A protein surface that mixes aromatic rings and prolines with charged side chains poses two problems at once: a binder must fit the nonpolar patches closely, and it must supply partners for any polar groups it takes away from water. The site considered here lies on a pirin-related protein from Cyanophyceae, and the binder is a helical miniprotein of 68 residues.

Target sequence: MHGQVERWVTQSTQAETMSDRPEFRAYSLGRHNLGAGVDPFLQLDHFYMRAPIFAPHPHAGFSAVTYLFEDSVGSFQNRDSLGDCTLIHPGDLHWTQAGRGIIHEEVPIMPNVLCHGVQIFVNLAAKYKWSQPVALHLNSDRVPESMIPDVGKVRVVVGSAFGLKSPIQPLTSVTLLDVTLSSHGEISHSLPSTHNAFVHVIEGSGEFGAKRSRLKSLDAALLNSGGEIVTVQAAAAGLHYILGAGEPINEPIFTHGPFVMTNDADIQKAIIAYESGRMGRL

Starting binder sequence: MKKKSKKKIKRIEKFMFRQVKRFKPTTTDQQLVYFFFYMFYKDANPEERKEIDKLFEKVKKKFEKLKK

The predicted pose of the binder on its target:
């Protein structure tokens, strides 16, 4: 019987600034700066967006996930090649499970109004990379919340925590938590010992894990596997962070822009599918 | 630059030039930058990023010619 063991931070970094313009600020983390230990996640982009930045674009072989934070002022409009036209409001999650391929556009609906959120790429196991695309949407009022008096709030955006379960059931089983802690608030997260886990600080600062690693705004960190508990304590100013966790897929990763597959031949298949119109049109 | 990287950059180049014909004339330089930047730049080492920067300048010139 394994004893309950608390995890610690094994690696930390500041998210990489990808854009620092008034209309688009973006900070990136993932495989490129935290390594393979983020699997099944590929990357997370933390953004502040006031304008339509991206042209319509494809995705294949993974899921592109948009979550707007509750403090976002604006909303996005999502359009995709399945015919969806969906608003993404503050606190909403939109999960585009691309599979064999989809084209989409997600842009602010109001000019010069701030949208604050994350876009997360979550890999699909090889057996699902050619599945039919699907979009899953979760309104903010259906996101399970745990209010912990004098400590903070946990939004269970995907997965399970604190006896709550998100109604979103993607093909890659992950836990995605949006956590806000008040001054000096302390919380413990229970995680399966086999799952990889990472954190990203949105605002404020705090101490993470058994070694009480100090993390601040825009920092990201990996937690070791094998432990079942992650303790987090906010500093005096409070702390807002994302926790992501999931069982590693442990499959080869080949990328070519918006396509993520397990080999070069499948990348070429995705390119051909896109260019021949098989991923649809907006 | 290693052989694998040269092959990767050539593949990106071919793809980028095929895609530039698919953009509307109203597509901004910023949308082109973020389309290619987020698509390829994050998965590139520093030497590959220098090559992607050069490719973007060529793609931007091509796009400007197509707009006319």
């Amino acid at each position: 019987m394994h004893g309950q063991v608390e995890r610690w931070v094994t690696q930390s970094t500041q998210a990489e600034t990808m854009s620092d313009r008034p209309e688009f600020r973006a900070y990136s983390l993932g495989r490129h700066n935290l390594g393979a230990g983020v699997d099944p996640f590929l990357q997370l982009d933390h953004f502040y967006m006031r304008a339509p930045i991206f042209a319509p674009h494809p995705h294949a072989g993974f899921s592109a996930v948009t979550y707007l934070f509750e403090d976002s002022v604006g909303s996005f409009q999502n359009r995709d090649s399945l015919g969806d036209c969906t608003l993404i409001h503050p606190g909403d999650l939109h999960w585009t499970q691309a599979g064999r391929g989809i084209i989409h556009e997600e842009v602010p609906i109001m000019p010069n109004v701030l949208c604050h959120g994350v876009q997360i790429f979550v890999n699909l196991a090889a057996k699902y990379k050619w599945s039919q695309p699907v979009a899953l949407h979760l309104n903010s009022d259906r996101v399970p919340e745990s209010m912990i008096p004098d400590v903070g709030k946990v939004r269970v955006v995907v997965g399970s925590a604190f006896g709550l379960k998100s109604p979103i059931q993607p093909l890659t089983s992950v836990t995605l938590l949006d956590v806000t802690l008040s001054s000096h608030g302390e919380i413990s997260h229970s995680l399966p010992s086999t799952h990889n886990a990472f954190v990203h600080v949105i605002e404020g600062s705090g101490e993470f894990g058994a070694k009480r690693s100090r993390l601040k705004s825009l920092d990201a960190a990996l937690l070791n596997s094998g432990g079942e508990i992650v303790t987090v304590q906010a500093a005096a100013a409070g702390l807002h962070y994302i926790l992501g966790a999931g069982e590693p897929i442990n499959e080869p990763i080949f990328t070519h822009g918006p396509f993520v597959m397990t080999n070069d031949a499948d990348i070429q298949k995705a390119i051909i599918a896109y260019e021949s119109g098989r991923m649809g049109r907006l | 630059m290693k052989k694998k990287s040269k092959k990767k950059i050539k593949r990106i180049e071919k793809f980028m030039f095929r895609q530039v014909k698919r953009f509307k004339p109203t597509t901004t330089d910023q949308q082109l930058v973020y389309f290619f930047f987020y698509m390829f730049y994050k998965d590139a080492n520093p030497e590959e990023r220098k090559e992607i920067d050069k490719l973007f300048e060529k793609v931007k010139k091509k796009f400007e010619k197509l707009k006319k």

All structures here are predictions, and every outcome is computed from their interfaces rather than measured.

The starting binder lays its first helix against the target's C-terminal region, sets its second along the loops around target His57 and Gly257, and reaches target Glu16 from its third. It serves as the current lead until a candidate improves on it, and only then are substitutions carried forward.

## Candidate 1: Positions 12, 22 and 31

I12Q/R22D/Q31F is predicted to destabilize the complex greatly. In helix 1, Arg22 rests against target Tyr274, which the shorter, oppositely charged aspartate hardly reaches. In helix 2, Gln31 meets target Ile53, whereas phenylalanine finds no lasting partner. Position 12 only grazes target His256 in either form. The binder also shifts, and no single substitution can be blamed.

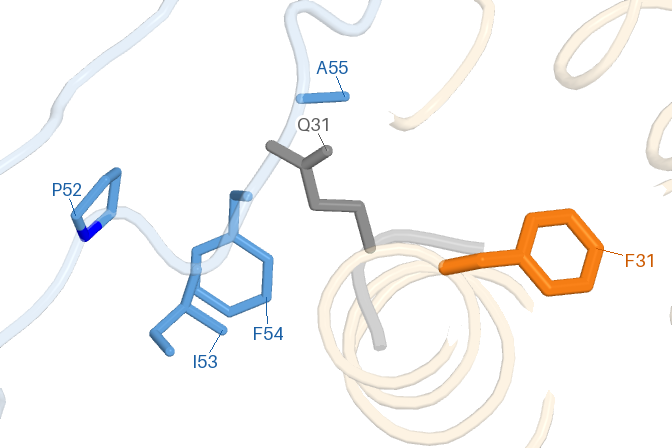
Q31F near target Pro52, Ile53, Phe54 and Ala55, with the old side chain gray, the new one orange and target residues blue. The close-ups each come from a single predicted structure, whose polar contacts are dashed; the text follows the consensus of the predictions, so the two can differ.

## Candidate 2: Positions 11 and 39

With R11K/M39D, predicted affinity decreases. Binder Arg11 forms a salt bridge with target Asp264 and a hydrogen bond to target Gln268; lysine keeps neither as the binder adopts a different pose. Binder Met39 fits against target His57, Gly257 and Pro258, but aspartate merely skims the loop around target Gly257. Burying a carboxylate here is probably costly.

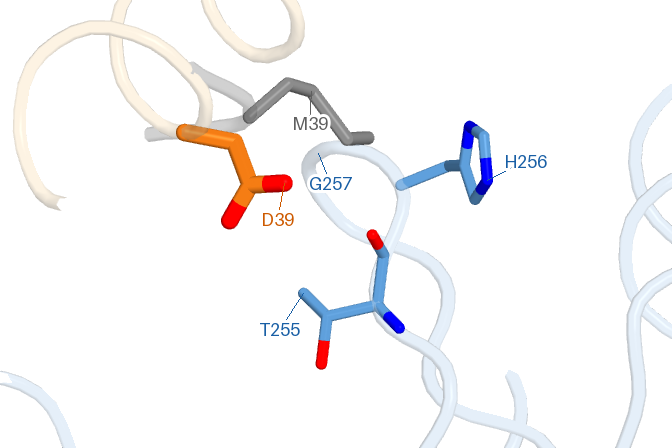
M39D near target Thr255, His256 and Gly257, with the old binder superimposed on the new pose.

## Candidate 3: Positions 38 and 49

Y38G/R49P gives a large predicted loss. Glycine removes the ring that covers target Met18, Asp45 and Phe54, and proline removes the salt bridge from helix 3 to target Glu16. Binder Lys42 also loses its pairing with target Asp45. Both new residues tend to weaken helices, which may add to the cost.

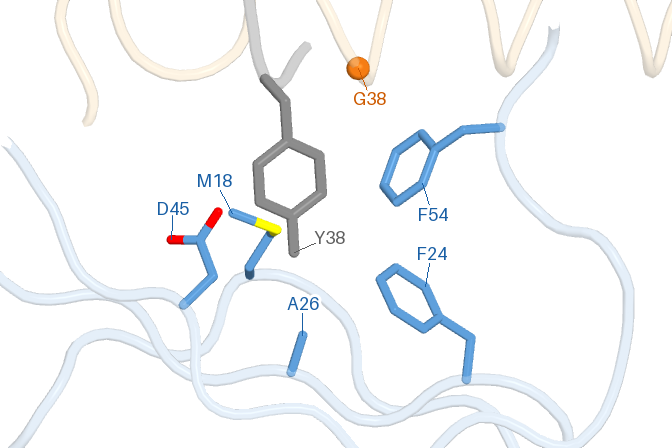
Y38G among target Met18, Phe24, Ala26, Asp45 and Phe54.

## Candidate 4: Positions 39 and 49

Predicted affinity decreases sharply with M39T/R49H. Threonine, short and branched, retains target Gly257 but loses methionine's contacts with target His57 and Pro258. Histidine, shorter than arginine and mostly neutral, does not sustain the bridge to target Glu16. Either loss could matter.

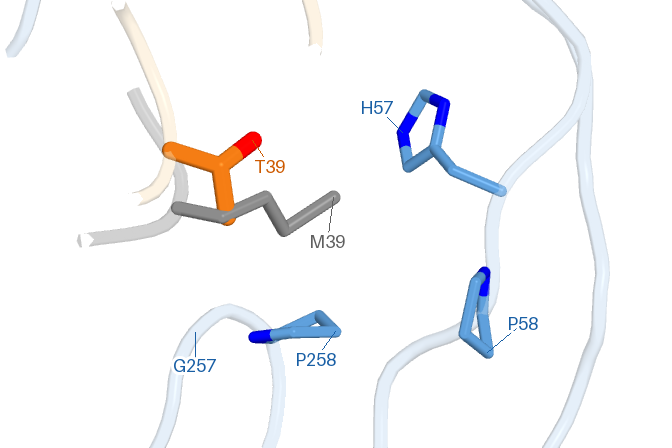
M39T beside target His57, Pro58, Gly257 and Pro258.

## Candidate 5: Positions 15 and 40

F15N/F40T is predicted to destabilize the complex. Binder Phe15 nestles among target His256, Phe259, Ile271 and Tyr274. Asparagine gives up the phenylalanine and tyrosine contacts and hydrogen bonds to target Gln268. At binder position 40, a hydrogen bond to the backbone of target Gly257 replaces ring packing. The pose shifts, and the new polar bonds apparently cannot repay the lost nonpolar burial.

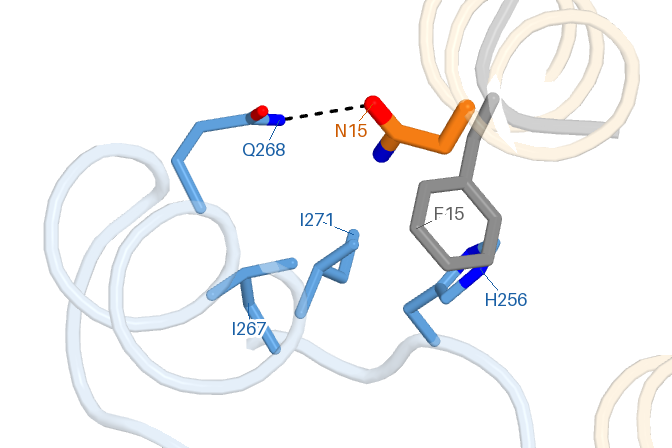
F15N near target His256, Ile267, Gln268 and Ile271, with the old binder superimposed on the new pose.

## Candidate 6: Positions 18 and 30

R18G/Q30S brings a predicted loss. Glycine removes the salt bridge between binder Arg18 and target Glu275 and may loosen helix 1. Position 30 only brushes the target before and after, so R18G is the likelier cause. A new bridge from binder Lys7 to target Asp264 does not appear to compensate.

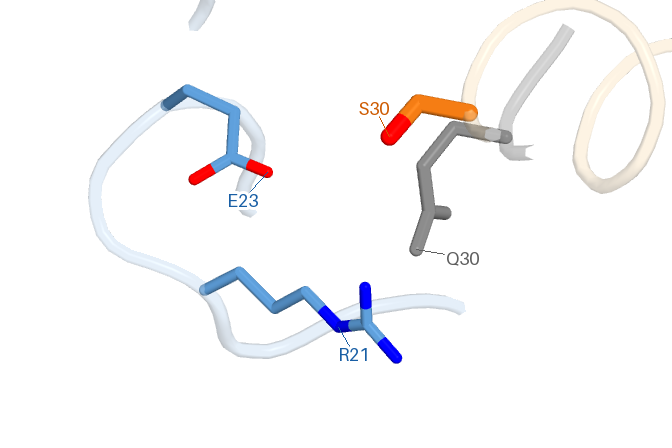
Q30S near target Arg21 and Glu23.

## Candidate 7: Positions 23 and 49

For F23Y/R49L, the predicted loss is large. In the binder's loop, Tyr23 preserves the contact with target Ala55 and adds a hydrogen bond to the backbone of target Pro56. Leucine, however, cannot pair with target Glu16. Three different replacements of binder Arg49 have now accompanied large losses, suggesting that its salt bridge matters, although none was tested alone.

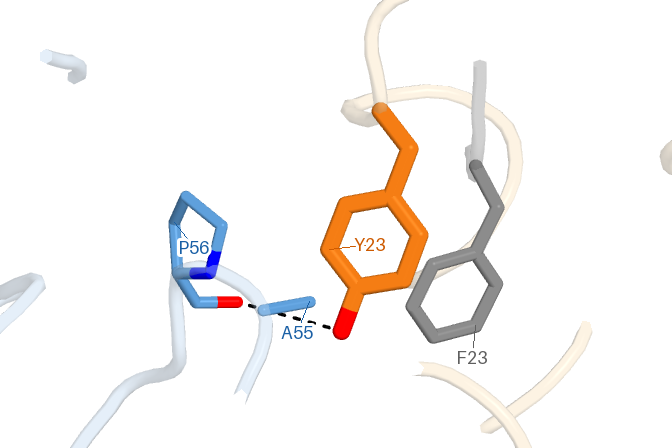
F23Y beside target Ala55 and Pro56.

## Candidate 8: Positions 15 and 39

F15D/M39V is predicted to destabilize the complex severely. The binder cannot be placed reliably, so there are no new contacts to interpret. Plausibly, aspartate is ill suited to the largely nonpolar patch that holds binder Phe15, while valine lacks the reach of binder Met39.

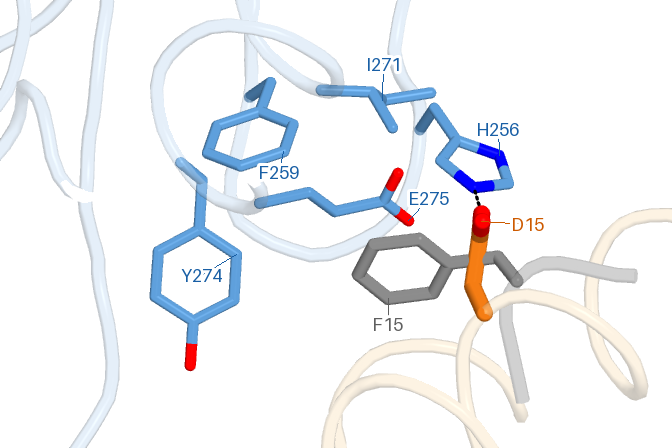
F15D with target His256, Phe259, Ile271, Tyr274 and Glu275.

## Candidate 9: Positions 11 and 35

With R11K/F35Y, predicted affinity increases. Of arginine's contacts, binder Lys11 retains only the bridge to target Asp264. Binder Tyr35 keeps target His57, exchanges target Pro58 for Phe54 and Pro258, and hydrogen bonds to target His59. Nearby, binder Leu32 gains target His57 and binder Phe36 gains target Pro58 and Pro258, although contacts with target Ala55 and Ser19 lapse.

Closer seating of helix 2 may explain the gain. Since R11K also appeared in candidate 2, it does not guarantee improvement by itself. This design becomes the current lead, carrying both substitutions forward.

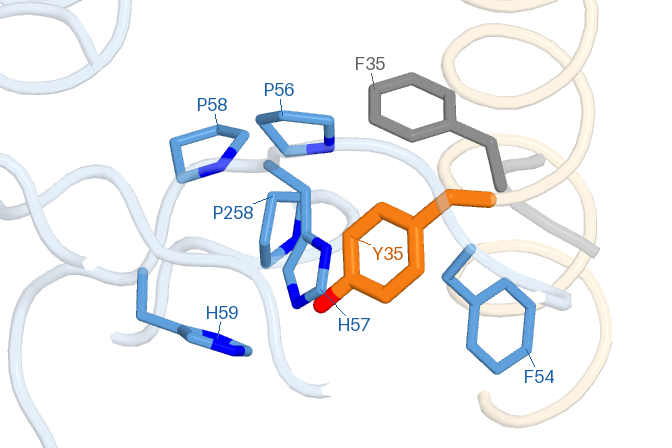
F35Y among target Phe54, His57, Pro58, His59 and Pro258.

## Candidate 10: Positions 28, 44 and 68

T28E/A44S/K68Q leaves predicted affinity about the same. Glutamate reaches target Ala55 and Pro56, which threonine only grazes, while the binder's loop positions 44 and 68 have no lasting target contact. The added packing brings no evident benefit, and the current lead stays.

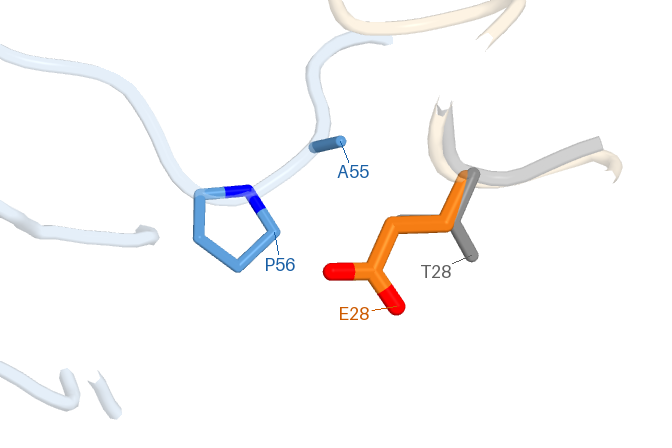
T28E beside target Ala55 and Pro56.

## Candidate 11: Positions 22 and 35

R22Y/Y35I produces a large predicted loss. Binder Tyr22 trades arginine's hydrogen bond to the backbone of target Glu275 for packing against target Ile103, Tyr274 and Arg281. Binder Ile35 keeps target Phe54 and His57 but loses His59 and Pro258, suggesting that a ring spans this patch better. The binder shifts, and its bridge to target Asp264 breaks.

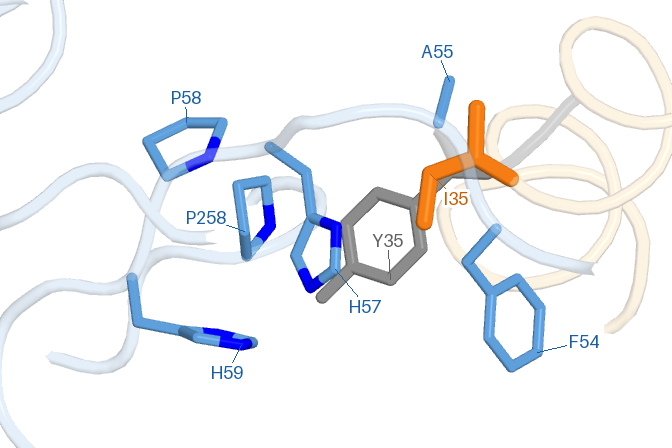
Y35I among target Phe54, His57, His59 and Pro258.

## Candidate 12: Positions 44 and 55

A44S/L55I is predicted to be roughly neutral. Neither the binder's loop position 44 nor position 55 in helix 3 engages the target, before or after. Binder Tyr38 picks up contact with target Asp45, but the substitutions are not retained.

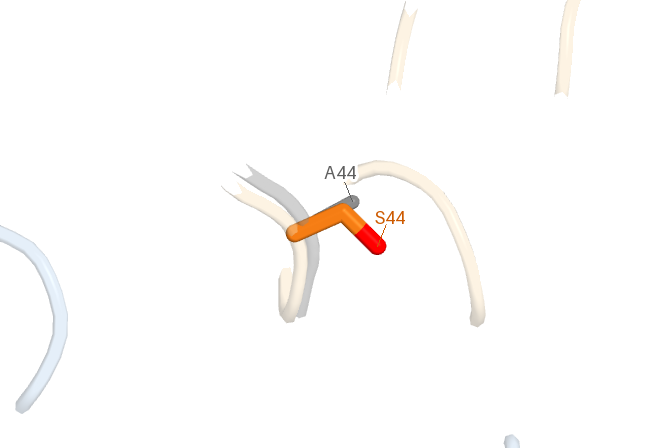
A44S, with no target residue close enough to be drawn.

## Candidate 13: Positions 36 and 40

Predicted affinity decreases steeply with F36W/F40T. Tryptophan keeps phenylalanine's contacts with target Pro58, Pro258 and Tyr274 and extends to target His256, Gly257 and Phe259. Meanwhile, binder Phe15 loses target Phe259, and threonine surrenders most of binder Phe40's packing against target His256 and Gly257. The larger ring may crowd its neighbors, or the cost may lie with F40T, which also accompanied a loss in candidate 5.

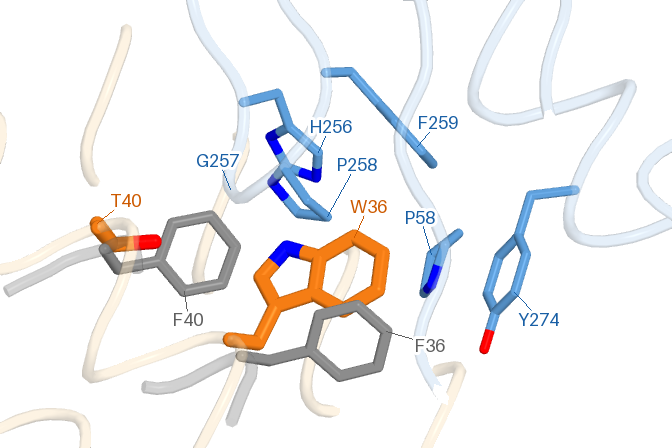
F36W/F40T near target Pro58, His256, Gly257, Pro258, Phe259 and Tyr274.

## Candidate 14: Positions 29, 35 and 42

D29N/Y35F/K42A is predicted to stabilize the complex. The restored binder Phe35 touches target Phe54, His57, His59 and Pro258, so tyrosine's hydrogen bond appears dispensable. Binder Ala42 gives up lysine's packing and its bridge to target Asp45, but its backbone hydrogen bonds to target His32. Binder Tyr38 now meets target Asp45, and binder Gln31 and Tyr34 settle against target Ile53.

Trimming the lysine may let helix 2 fit more closely, although D29N, which removes a charge without contacting the target, could also contribute. All three substitutions pass into the current lead.

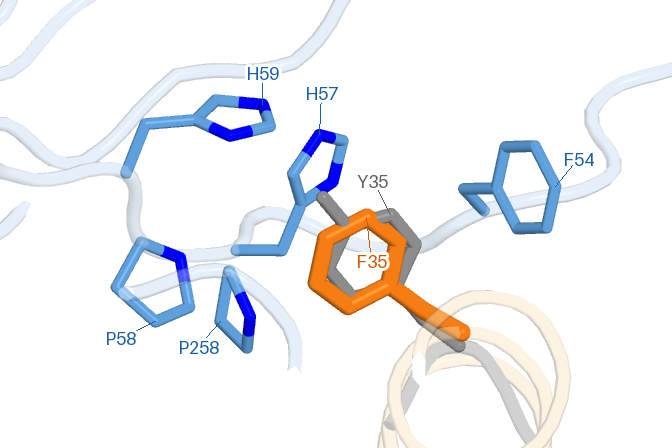
Y35F among target Phe54, His57, Pro58, His59 and Pro258.

## Candidate 15: Positions 24 and 41

K24E/Y41F makes little difference to predicted affinity. Either ring at binder position 41 lies against target Met18, so the hydroxyl seems unnecessary. The charge reversal falls on a binder loop residue with no lasting target partner. The current lead is unchanged.

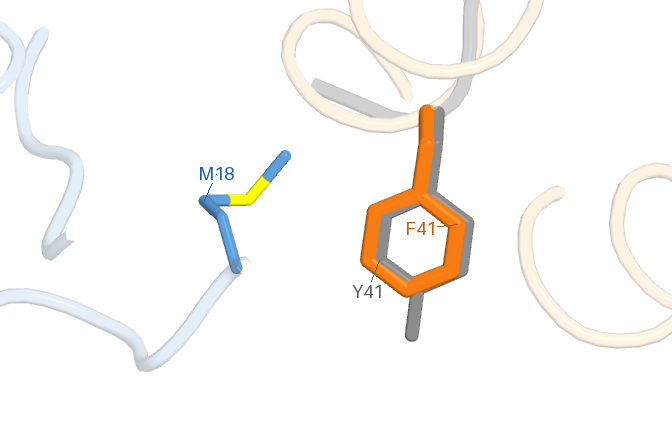
Y41F beside target Met18.

## Candidate 16: Positions 28 and 44

T28E/A44S yields neither a clear predicted gain nor a loss. Binder Glu28 reaches target Pro56, while binder Ser44 remains outside the interface. As in candidate 10, this extra contact seems to add little, and neither substitution is kept.

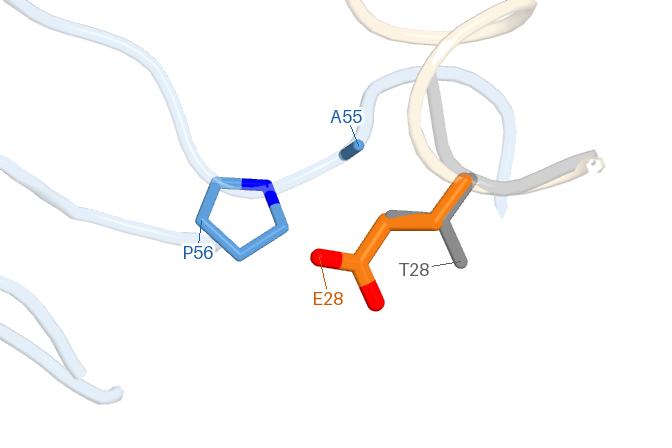
T28E near target Ala55 and Pro56.

## Candidate 17: Positions 28, 44 and 66

With T28E/A44S/L66K, predicted affinity is essentially unchanged. Binder Glu28 lies against both target Ala55 and Pro56, while Ser44 in the binder's loop and Lys66 in helix 3 make no stable target contact. The current lead stands.

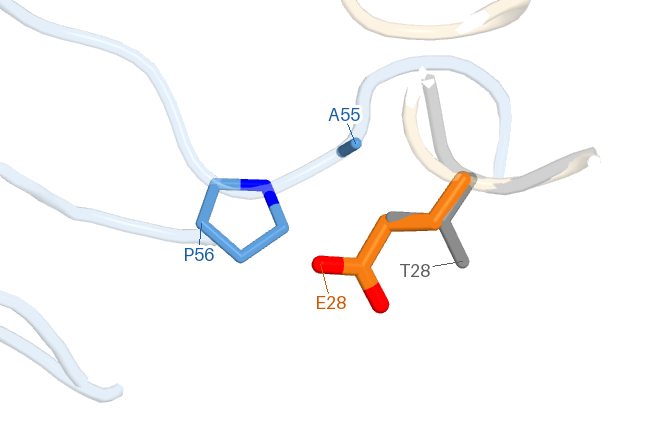
T28E alongside target Ala55 and Pro56.

## What the target favors

The best design overall is candidate 14, a large predicted gain over the start. Because position 35 returns to phenylalanine, its net substitutions are R11K/D29N/K42A.

Final binder sequence: MKKKSKKKIKKIEKFMFRQVKRFKPTTTNQQLVYFFFYMFYADANPEERKEIDKLFEKVKKKFEKLKK

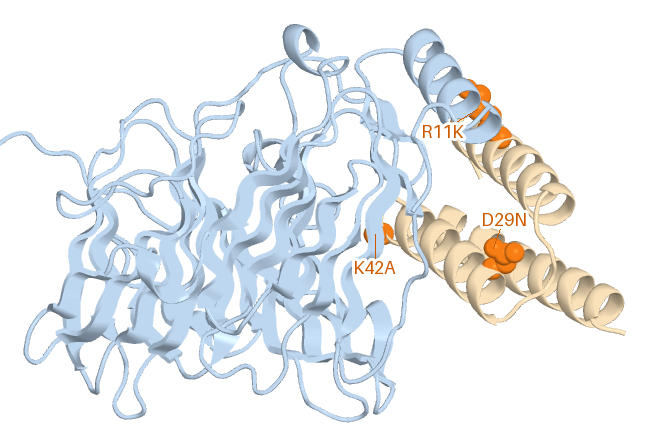
The final complex, with the target pale blue, the binder pale orange and the side chains of R11K/D29N/K42A as orange spheres.

The predictions favor a largely aromatic face on helix 2. Binder Phe35, Phe36, Met39 and Phe40 cover the loops around target His57 and Pro258, and binder Tyr38 lies against target Met18, Phe24 and Phe54 while hydrogen bonding to target Asp45. From helix 1, Phe15 adds a ring against target His256, Phe259 and Ile271.

Around this core, the models favor long basic side chains: binder Lys11, Arg18 and Arg49 pair with target Asp264, Glu275 and Glu16, respectively. Binder Arg22 and Gln31 supply hydrogen bonds to the target backbone. Not every salt bridge seems necessary, since a small residue serves at binder position 42, and binder positions 24, 28, 44, 55, 66 and 68 tolerate the substitutions tried.

Because substitutions came in groups, each positional preference remains an inference. Taken together, the predictions argue against small or polar replacements at binder positions 15, 38, 39 and 40, against losing the ring at 35, and against removing Arg18, Arg22 or, most consistently, Arg49.